Engineer: The target is a DUF192 domain-containing protein from Pseudomonadota.

Target sequence: MKNPFIPLFHATLTAALLLGAGTAAAQQPTKFRTIPLNIGIHVIQAEAAATPAQREQGLMFREKMGTNEGMVFLFGAPTTVCMWMKNTLIPLSVAFIDDQGKIVNIADMKPQSTESHCGEKPVKYALEMNQGWFKQKNIKPGTVVEGLPR

Starting minibinder: SEEEKLKKAKKELKKLVRKILKLVEKEGGNPEMERDLKVFIEAIEEAESLEELLEVVQEALIHFAMYGKQSAEINKVFDKIYKVAKEAVKN

Co-folded model of the target and the binder:
Amino acid sequence: MKNPFIPLFHATLTAALLLGAGTAAAQQPTKFRTIPLNIGIHVIQAEAAATPAQREQGLMFREKMGTNEGMVFLFGAPTTVCMWMKNTLIPLSVAFIDDQGKIVNIADMKPQSTESHCGEKPVKYALEMNQGWFKQKNIKPGTVVEGLPR
Amino acid sequence: SEEEKLKKAKKELKKLVRKILKLVEKEGGNPEMERDLKVFIEAIEEAESLEELLEVVQEALIHFAMYGKQSAEINKVFDKIYKVAKEAVKN
Repeated sequence: MKNPFIPLFHATLTAALLLGAGTAAAQQPTKFRTIPLNIGIHVIQAEAAATPAQREQGLMFREKMGTNEGMVFLFGAPTTVCMWMKNTLIPLSVAFIDDQGKIVNIADMKPQSTESHCGEKPVKYALEMNQGWFKQKNIKPGTVVEGLPR
Repeated sequence: SEEEKLKKAKKELKKLVRKILKLVEKEGGNPEMERDLKVFIEAIEEAESLEELLEVVQEALIHFAMYGKQSAEINKVFDKIYKVAKEAVKN
């Protein structure tokens, strides 16, 4: 891949030097608040990625996630968003969600792939679940997600 | 031809990214984002195919989503950038 953005993305190094051992801020993992979301009868416990650091971290390096657990990315305004699975070890599906809480499109994303998956229209949220979760629950584009922060 | 399509797409995309750069400056400036927009212009120029150009655009959209909320004007230009890149590959 011949994209100069690759160094920017690949350089997301948590540089906790063992010699220093003194930078507590550099050693702290990114923390997420969990909020409940609803899609029909299904309750999702979603960690919220609301800051630039939280959105960049995402679900990177997670080795598992509970069946009805996920992450919701908060972009603050409708925007064109793409996502990838760099440093992401578990298979995920993403739902891109507009400012009315309606799912625009859903994509399955392969672990550790840098293939881009984009909202087909401007979206305000992206919800990542274990891969296949939306399909197994018969959730399709047009479905409304409730509980999203305004 | 493919080469002519690539040239045309690059020209249009660079114009759109420069428009975002001006809007960011007008809206109070953001030195980090401005630097990254200039890198985006360079990446567009260096693309060697329409597929690579689309990849450059998509990776930029991943990156700029990390900045969070942008003005409606800026978001409309990002939407146009994505549409231009997608349409160029489609044909």

Analyst: All structures and outcomes here are computed predictions about the interface, not measurements.

Engineer: Does His63→Phe + Gly68→Leu disrupt the binder's association with the target?

Analyst: Yes, predicted association is severely disrupted. His63 has no stable contact, and Gly68 only grazes target Arg55 and Phe75. The variant cannot be placed reliably, so the cause is unclear.

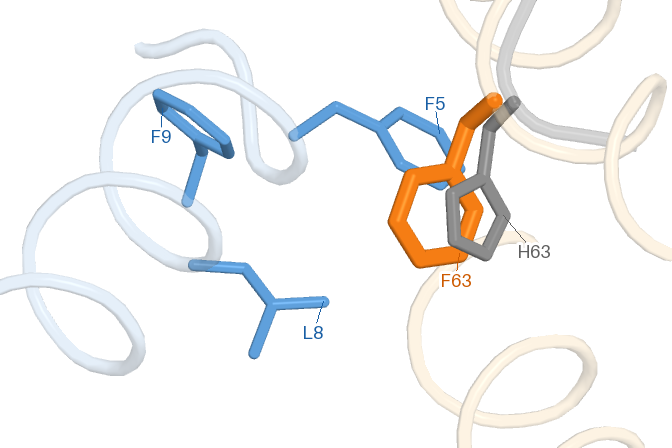
His63→Phe near target Phe5, Leu8 and Phe9, with the old side chain gray, the new one orange and target residues blue. In every panel, a dashed line is a polar contact in that particular model; a bond that most other predictions lack is treated as absent in the text.

Engineer: I'm curious whether Asp79→Asn holds the target more firmly than our reference, the starting design.

Analyst: Yes, far more firmly in the prediction, making it the new reference. Both side chains, on helix 4, hydrogen-bond to target Thr80 and touch Pro122, so this site may prefer an uncharged polar partner. Binder Val39 and Met66 also gain packing against target Leu8 and Arg55, respectively.

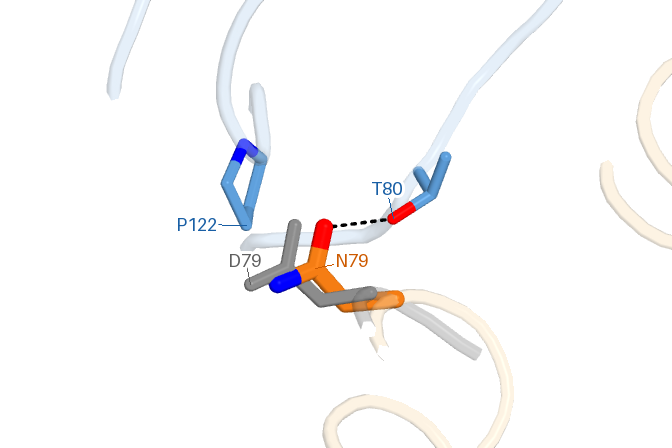
Asp79→Asn beside target Thr80 and Pro122.

Engineer: Can Arg35→Thr + Gly68→Met be regarded as beneficial for engaging the target?

Analyst: No, it is predicted to be very detrimental, with no dependable placement. Both original residues only brush the target. Two variants enlarging Gly68 now fare badly, suggesting that this loop needs glycine's size or flexibility, though neither isolates it.

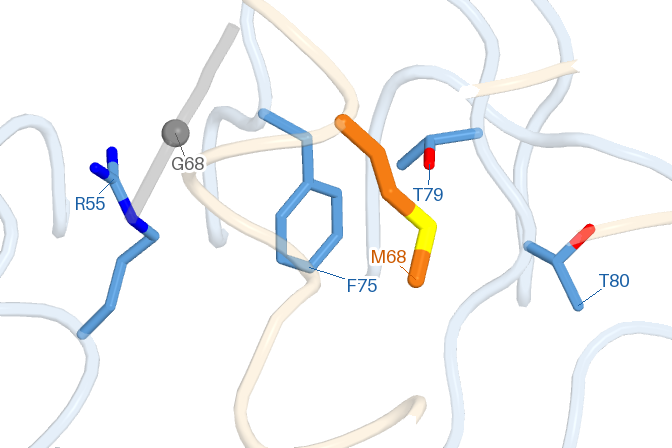
Gly68→Met overlaid on the reference pose, near target Arg55, Phe75, Thr79 and Thr80.

Engineer: Does Glu3→Lys disrupt association?

Analyst: No, modelled association is essentially unaffected, and the reference stays. Neither side chain on helix 1 steadily contacts the target. Binder Val39 and Glu59 lose contact with target Leu8 and Phe9, respectively, at little apparent cost.

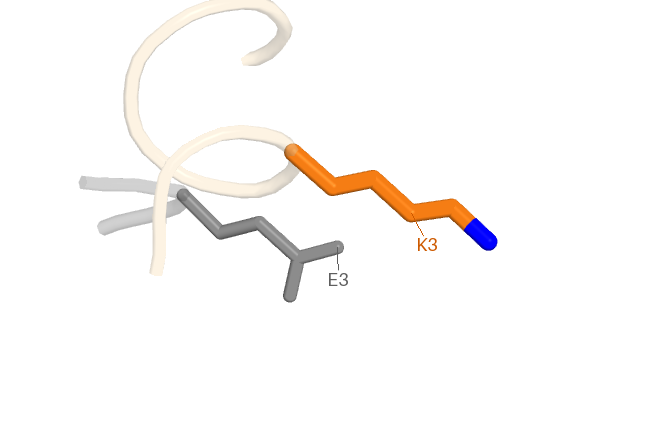
Glu3→Lys, with no target residue close enough to draw.

Engineer: Does Glu59→Ala + Asn79→Asp leave the target bound more firmly?

Analyst: No, far less firmly, as modelled. Glu59 on helix 3 lies against target Ile6, Phe9 and Trp84 and hydrogen-bonds to His10. Alanine only skims the target, and the binder shifts. Asp79 also undoes the earlier gain, so both mutations may contribute.

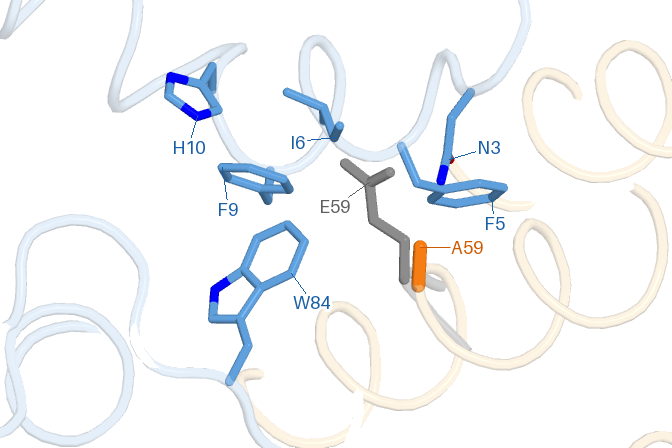
Glu59→Ala among target Ile6, Phe9, His10 and Trp84.

Engineer: Is Glu46→Lys + Ala60→Val beneficial for engagement?

Analyst: No, it is computed to be very detrimental. Binder position 46 loses target Pro4, while position 60 trades target Phe9 for Phe5. Lost packing against target Trp84, Arg55 and Ala77 may outweigh new backbone hydrogen bonds to that arginine.

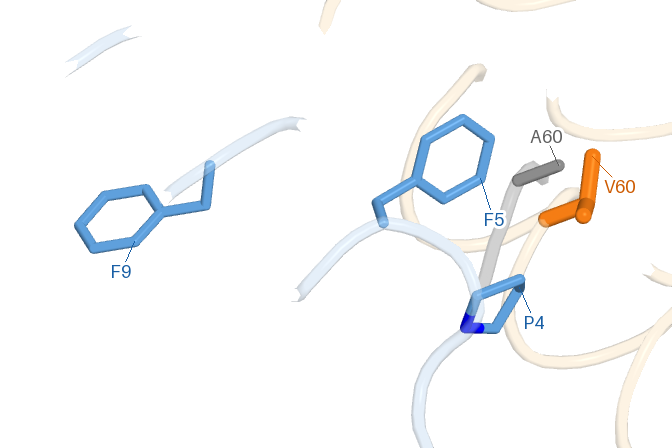
Ala60→Val near target Pro4, Phe5 and Phe9.

Engineer: Does Phe40→Tyr + Glu55→Pro disrupt association?

Analyst: Yes, predicted association suffers greatly, and no trustworthy arrangement emerges. Neither original residue steadily touches the target. Proline lacks a backbone hydrogen-bond donor and may distort helix 3, but its effect is not isolated.

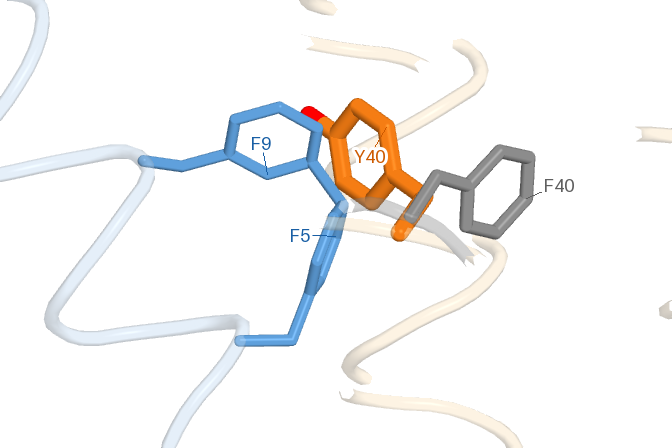
Phe40→Tyr overlaid on the reference pose, near target Phe5 and Phe9.

Engineer: I wonder whether Met66→Ala + Tyr67→Lys holds the target more firmly than the reference does.

Analyst: Yes, more firmly by prediction, and both carry forward. Ala66 keeps its backbone hydrogen bond to target Arg55 while shedding methionine's packing against Arg55 and Glu56. Lys67, like tyrosine, grazes target Pro52 and Arg55. Bulky hydrophobic groups seem dispensable at this end of helix 3, though the contacts don't explain the gain.

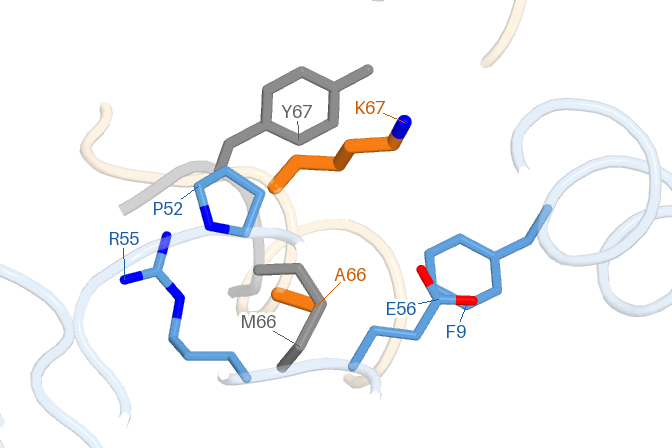
Met66→Ala + Tyr67→Lys near target Phe9, Pro52, Arg55 and Glu56.

Engineer: Can Leu61→Tyr + Lys67→Ala be considered beneficial?

Analyst: No, it is expected to be very detrimental, leaving the binder's position uncertain. Leu61 on helix 3 rests against target Thr80 and Cys82, where an aromatic ring may not fit. Lys67 makes little contact, but its loss could matter too.

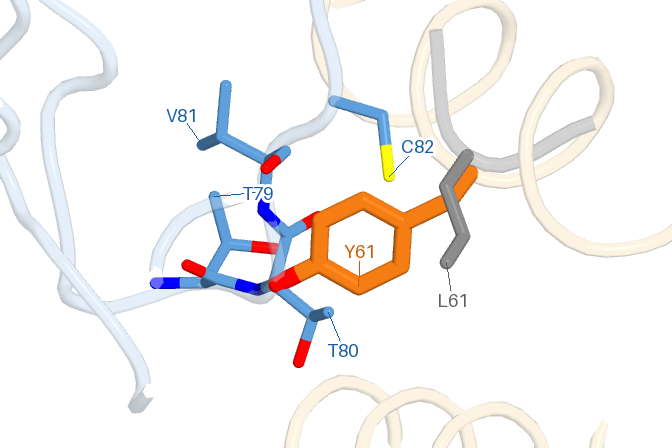
Leu61→Tyr overlaid on the reference pose, beside target Thr79, Thr80, Val81 and Cys82.

Engineer: Does Val56→Gln + Phe64→Arg disrupt association?

Analyst: Yes, modelled association is heavily disrupted. Binder position 56 only skims the target either way. Arg64 adds a hydrogen bond to target Thr79 where phenylalanine has no stable contact, but the binder shifts and its Leu61 leaves target Thr80. The added contacts apparently cannot compensate.

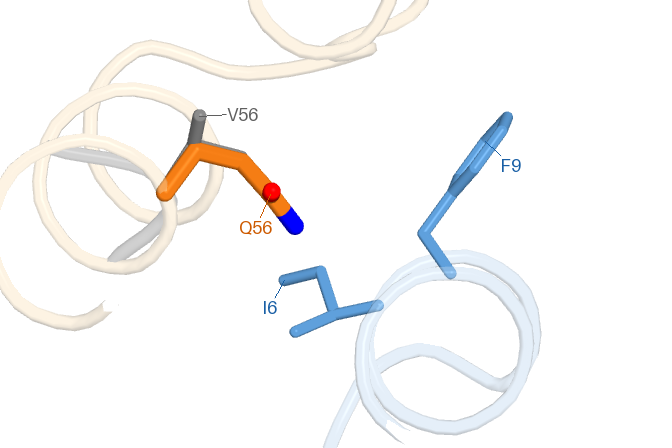
Val56→Gln near target Ile6 and Phe9, with the old binder overlaid on the new pose.

Engineer: Would Leu61→Met + Gln70→Ile leave the target bound more firmly?

Analyst: No, far less firmly by prediction, with no reliable placement. Flexible methionine may fit target Thr80 and Cys82 less well than branched leucine. However, replacing Gln70, which brushes target Ala77, could also disturb the binder's loop.

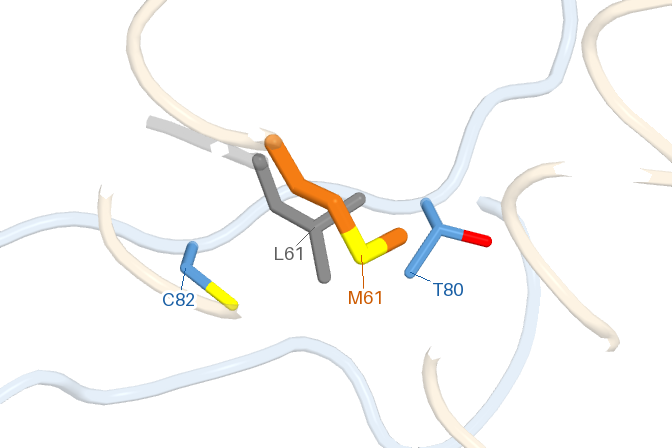
Leu61→Met overlaid on the reference pose, beside target Thr80 and Cys82.

Engineer: Can Glu59→Lys be regarded as beneficial?

Analyst: No, it is highly detrimental to predicted engagement. In this reference, Glu59 hydrogen-bonds to target Asn3 and lies against Ile6 and Trp84. Lysine merely grazes target Pro29, and the shifted binder loses packing against target Phe5. Together with the alanine variant, this suggests that both reach and negative charge matter.

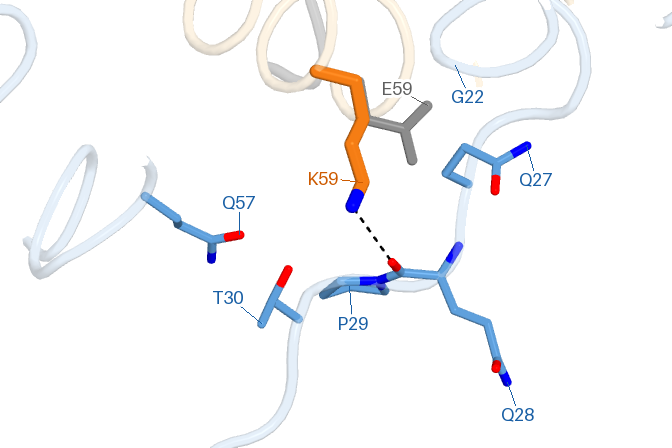
Glu59→Lys near target Gln28, Pro29 and Thr30, with the old binder overlaid on the new pose.

Engineer: Does Glu55→Ala + Phe64→Leu disrupt association?

Analyst: Yes, computed association is severely disrupted, with no convincing arrangement. Contacts explain little: Glu55 scarcely reaches target Asn3, and Phe64 has no steady target partner. Phe64 might instead support the binder's fold.

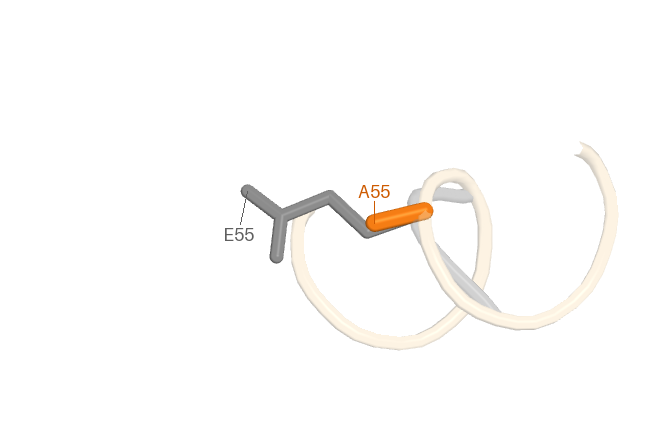
Glu55→Ala overlaid on the reference pose, with no target residue close enough to draw.

Engineer: I'm curious whether Gln58→Arg + Asn79→Val holds the target more firmly.

Analyst: No, far less firmly in the prediction, and its placement is uncertain. Gln58 nestles against target Cys82, Ser116 and Cys118, where arginine may be too large. Valine, though uncharged, cannot reproduce Asn79's side-chain hydrogen bond to target Thr80. Either could be responsible.

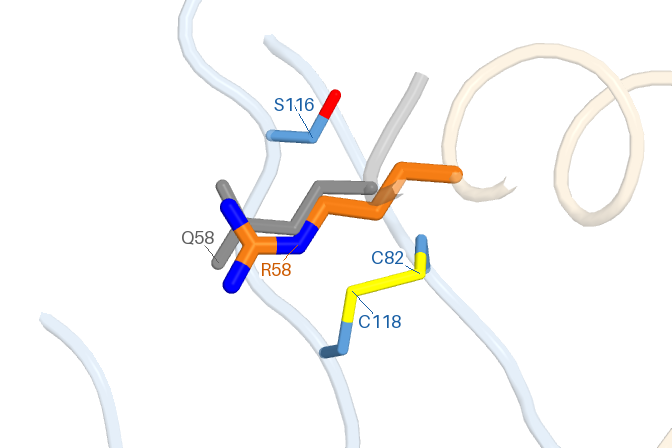
Gln58→Arg beside target Cys82, Ser116 and Cys118.

Engineer: Is Leu61→Ile + Ala65→Asn beneficial for engagement?

Analyst: Yes, it is predicted to be beneficial and becomes the reference. Ile61 retains target Thr80 and Cys82 and adds Val81. Asn65 keeps alanine's packing against target Phe75 and Val81, adding hydrogen bonds to the target backbone at Thr80 and Cys82, and from its own backbone to target Arg55. An amide both donates and accepts hydrogen bonds, which plausibly suits exposed backbone. The binder also shifts, moving its Val39 and Phe40 from target Phe5 to Phe9. Neither mutation can take sole credit.

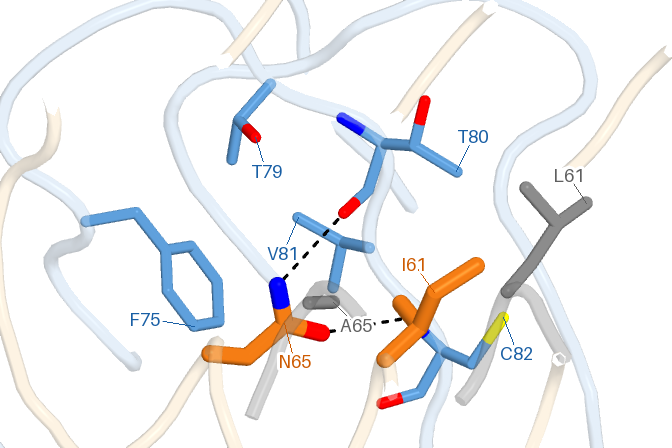
Leu61→Ile + Ala65→Asn among target Phe75, Thr80, Val81 and Cys82.

Engineer: Which design is best overall?

Analyst: The one combining Asp79→Asn + Met66→Ala + Tyr67→Lys + Leu61→Ile + Ala65→Asn. It is predicted to engage far better than the start, with a confidently modelled interface.

Final sequence: SEEEKLKKAKKELKKLVRKILKLVEKEGGNPEMERDLKVFIEAIEEAESLEELLEVVQEAIIHFNAKGKQSAEINKVFNKIYKVAKEAVKN

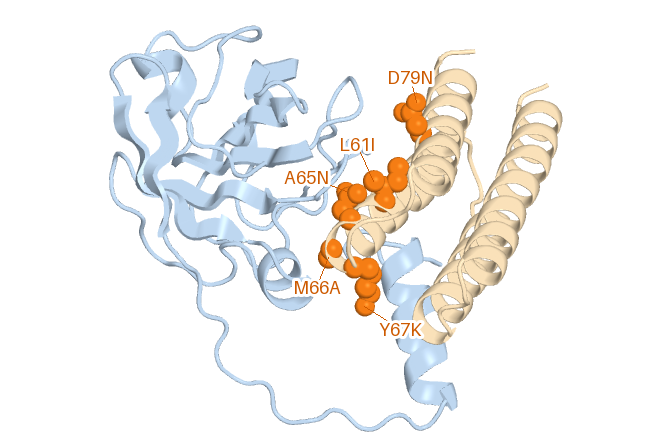
The final complex, with the target pale blue, the binder pale orange and side chains that differ from the start as orange spheres.

Engineer: What does this target want from a binder?

Analyst: The predictions favor helix 3 lying along target residues Thr80 to Trp84, with glutamine at binder position 58, glutamate at 59, branched hydrophobic residues at 61 and 62, and an amide at 65 reaching the target backbone. Alanine suffices at 66, whose backbone meets target Arg55.

On helix 4, they favor neutral Asn79 over aspartate beside target Thr80, while binder Asn75 hydrogen-bonds to target Pro78 and Thr79, and binder Tyr82 covers target Thr80 and Cys118. On helix 2, hydrophobic Val39, Phe40 and Ala43 meet target Phe9, although contacts with that segment vary between models.

The clearest things to avoid are lysine at 59 and aspartate at 79. Paired mutations also argue, less certainly, against enlarging Gly68, replacing Phe64, putting proline in helix 3, or using tyrosine or methionine at 61.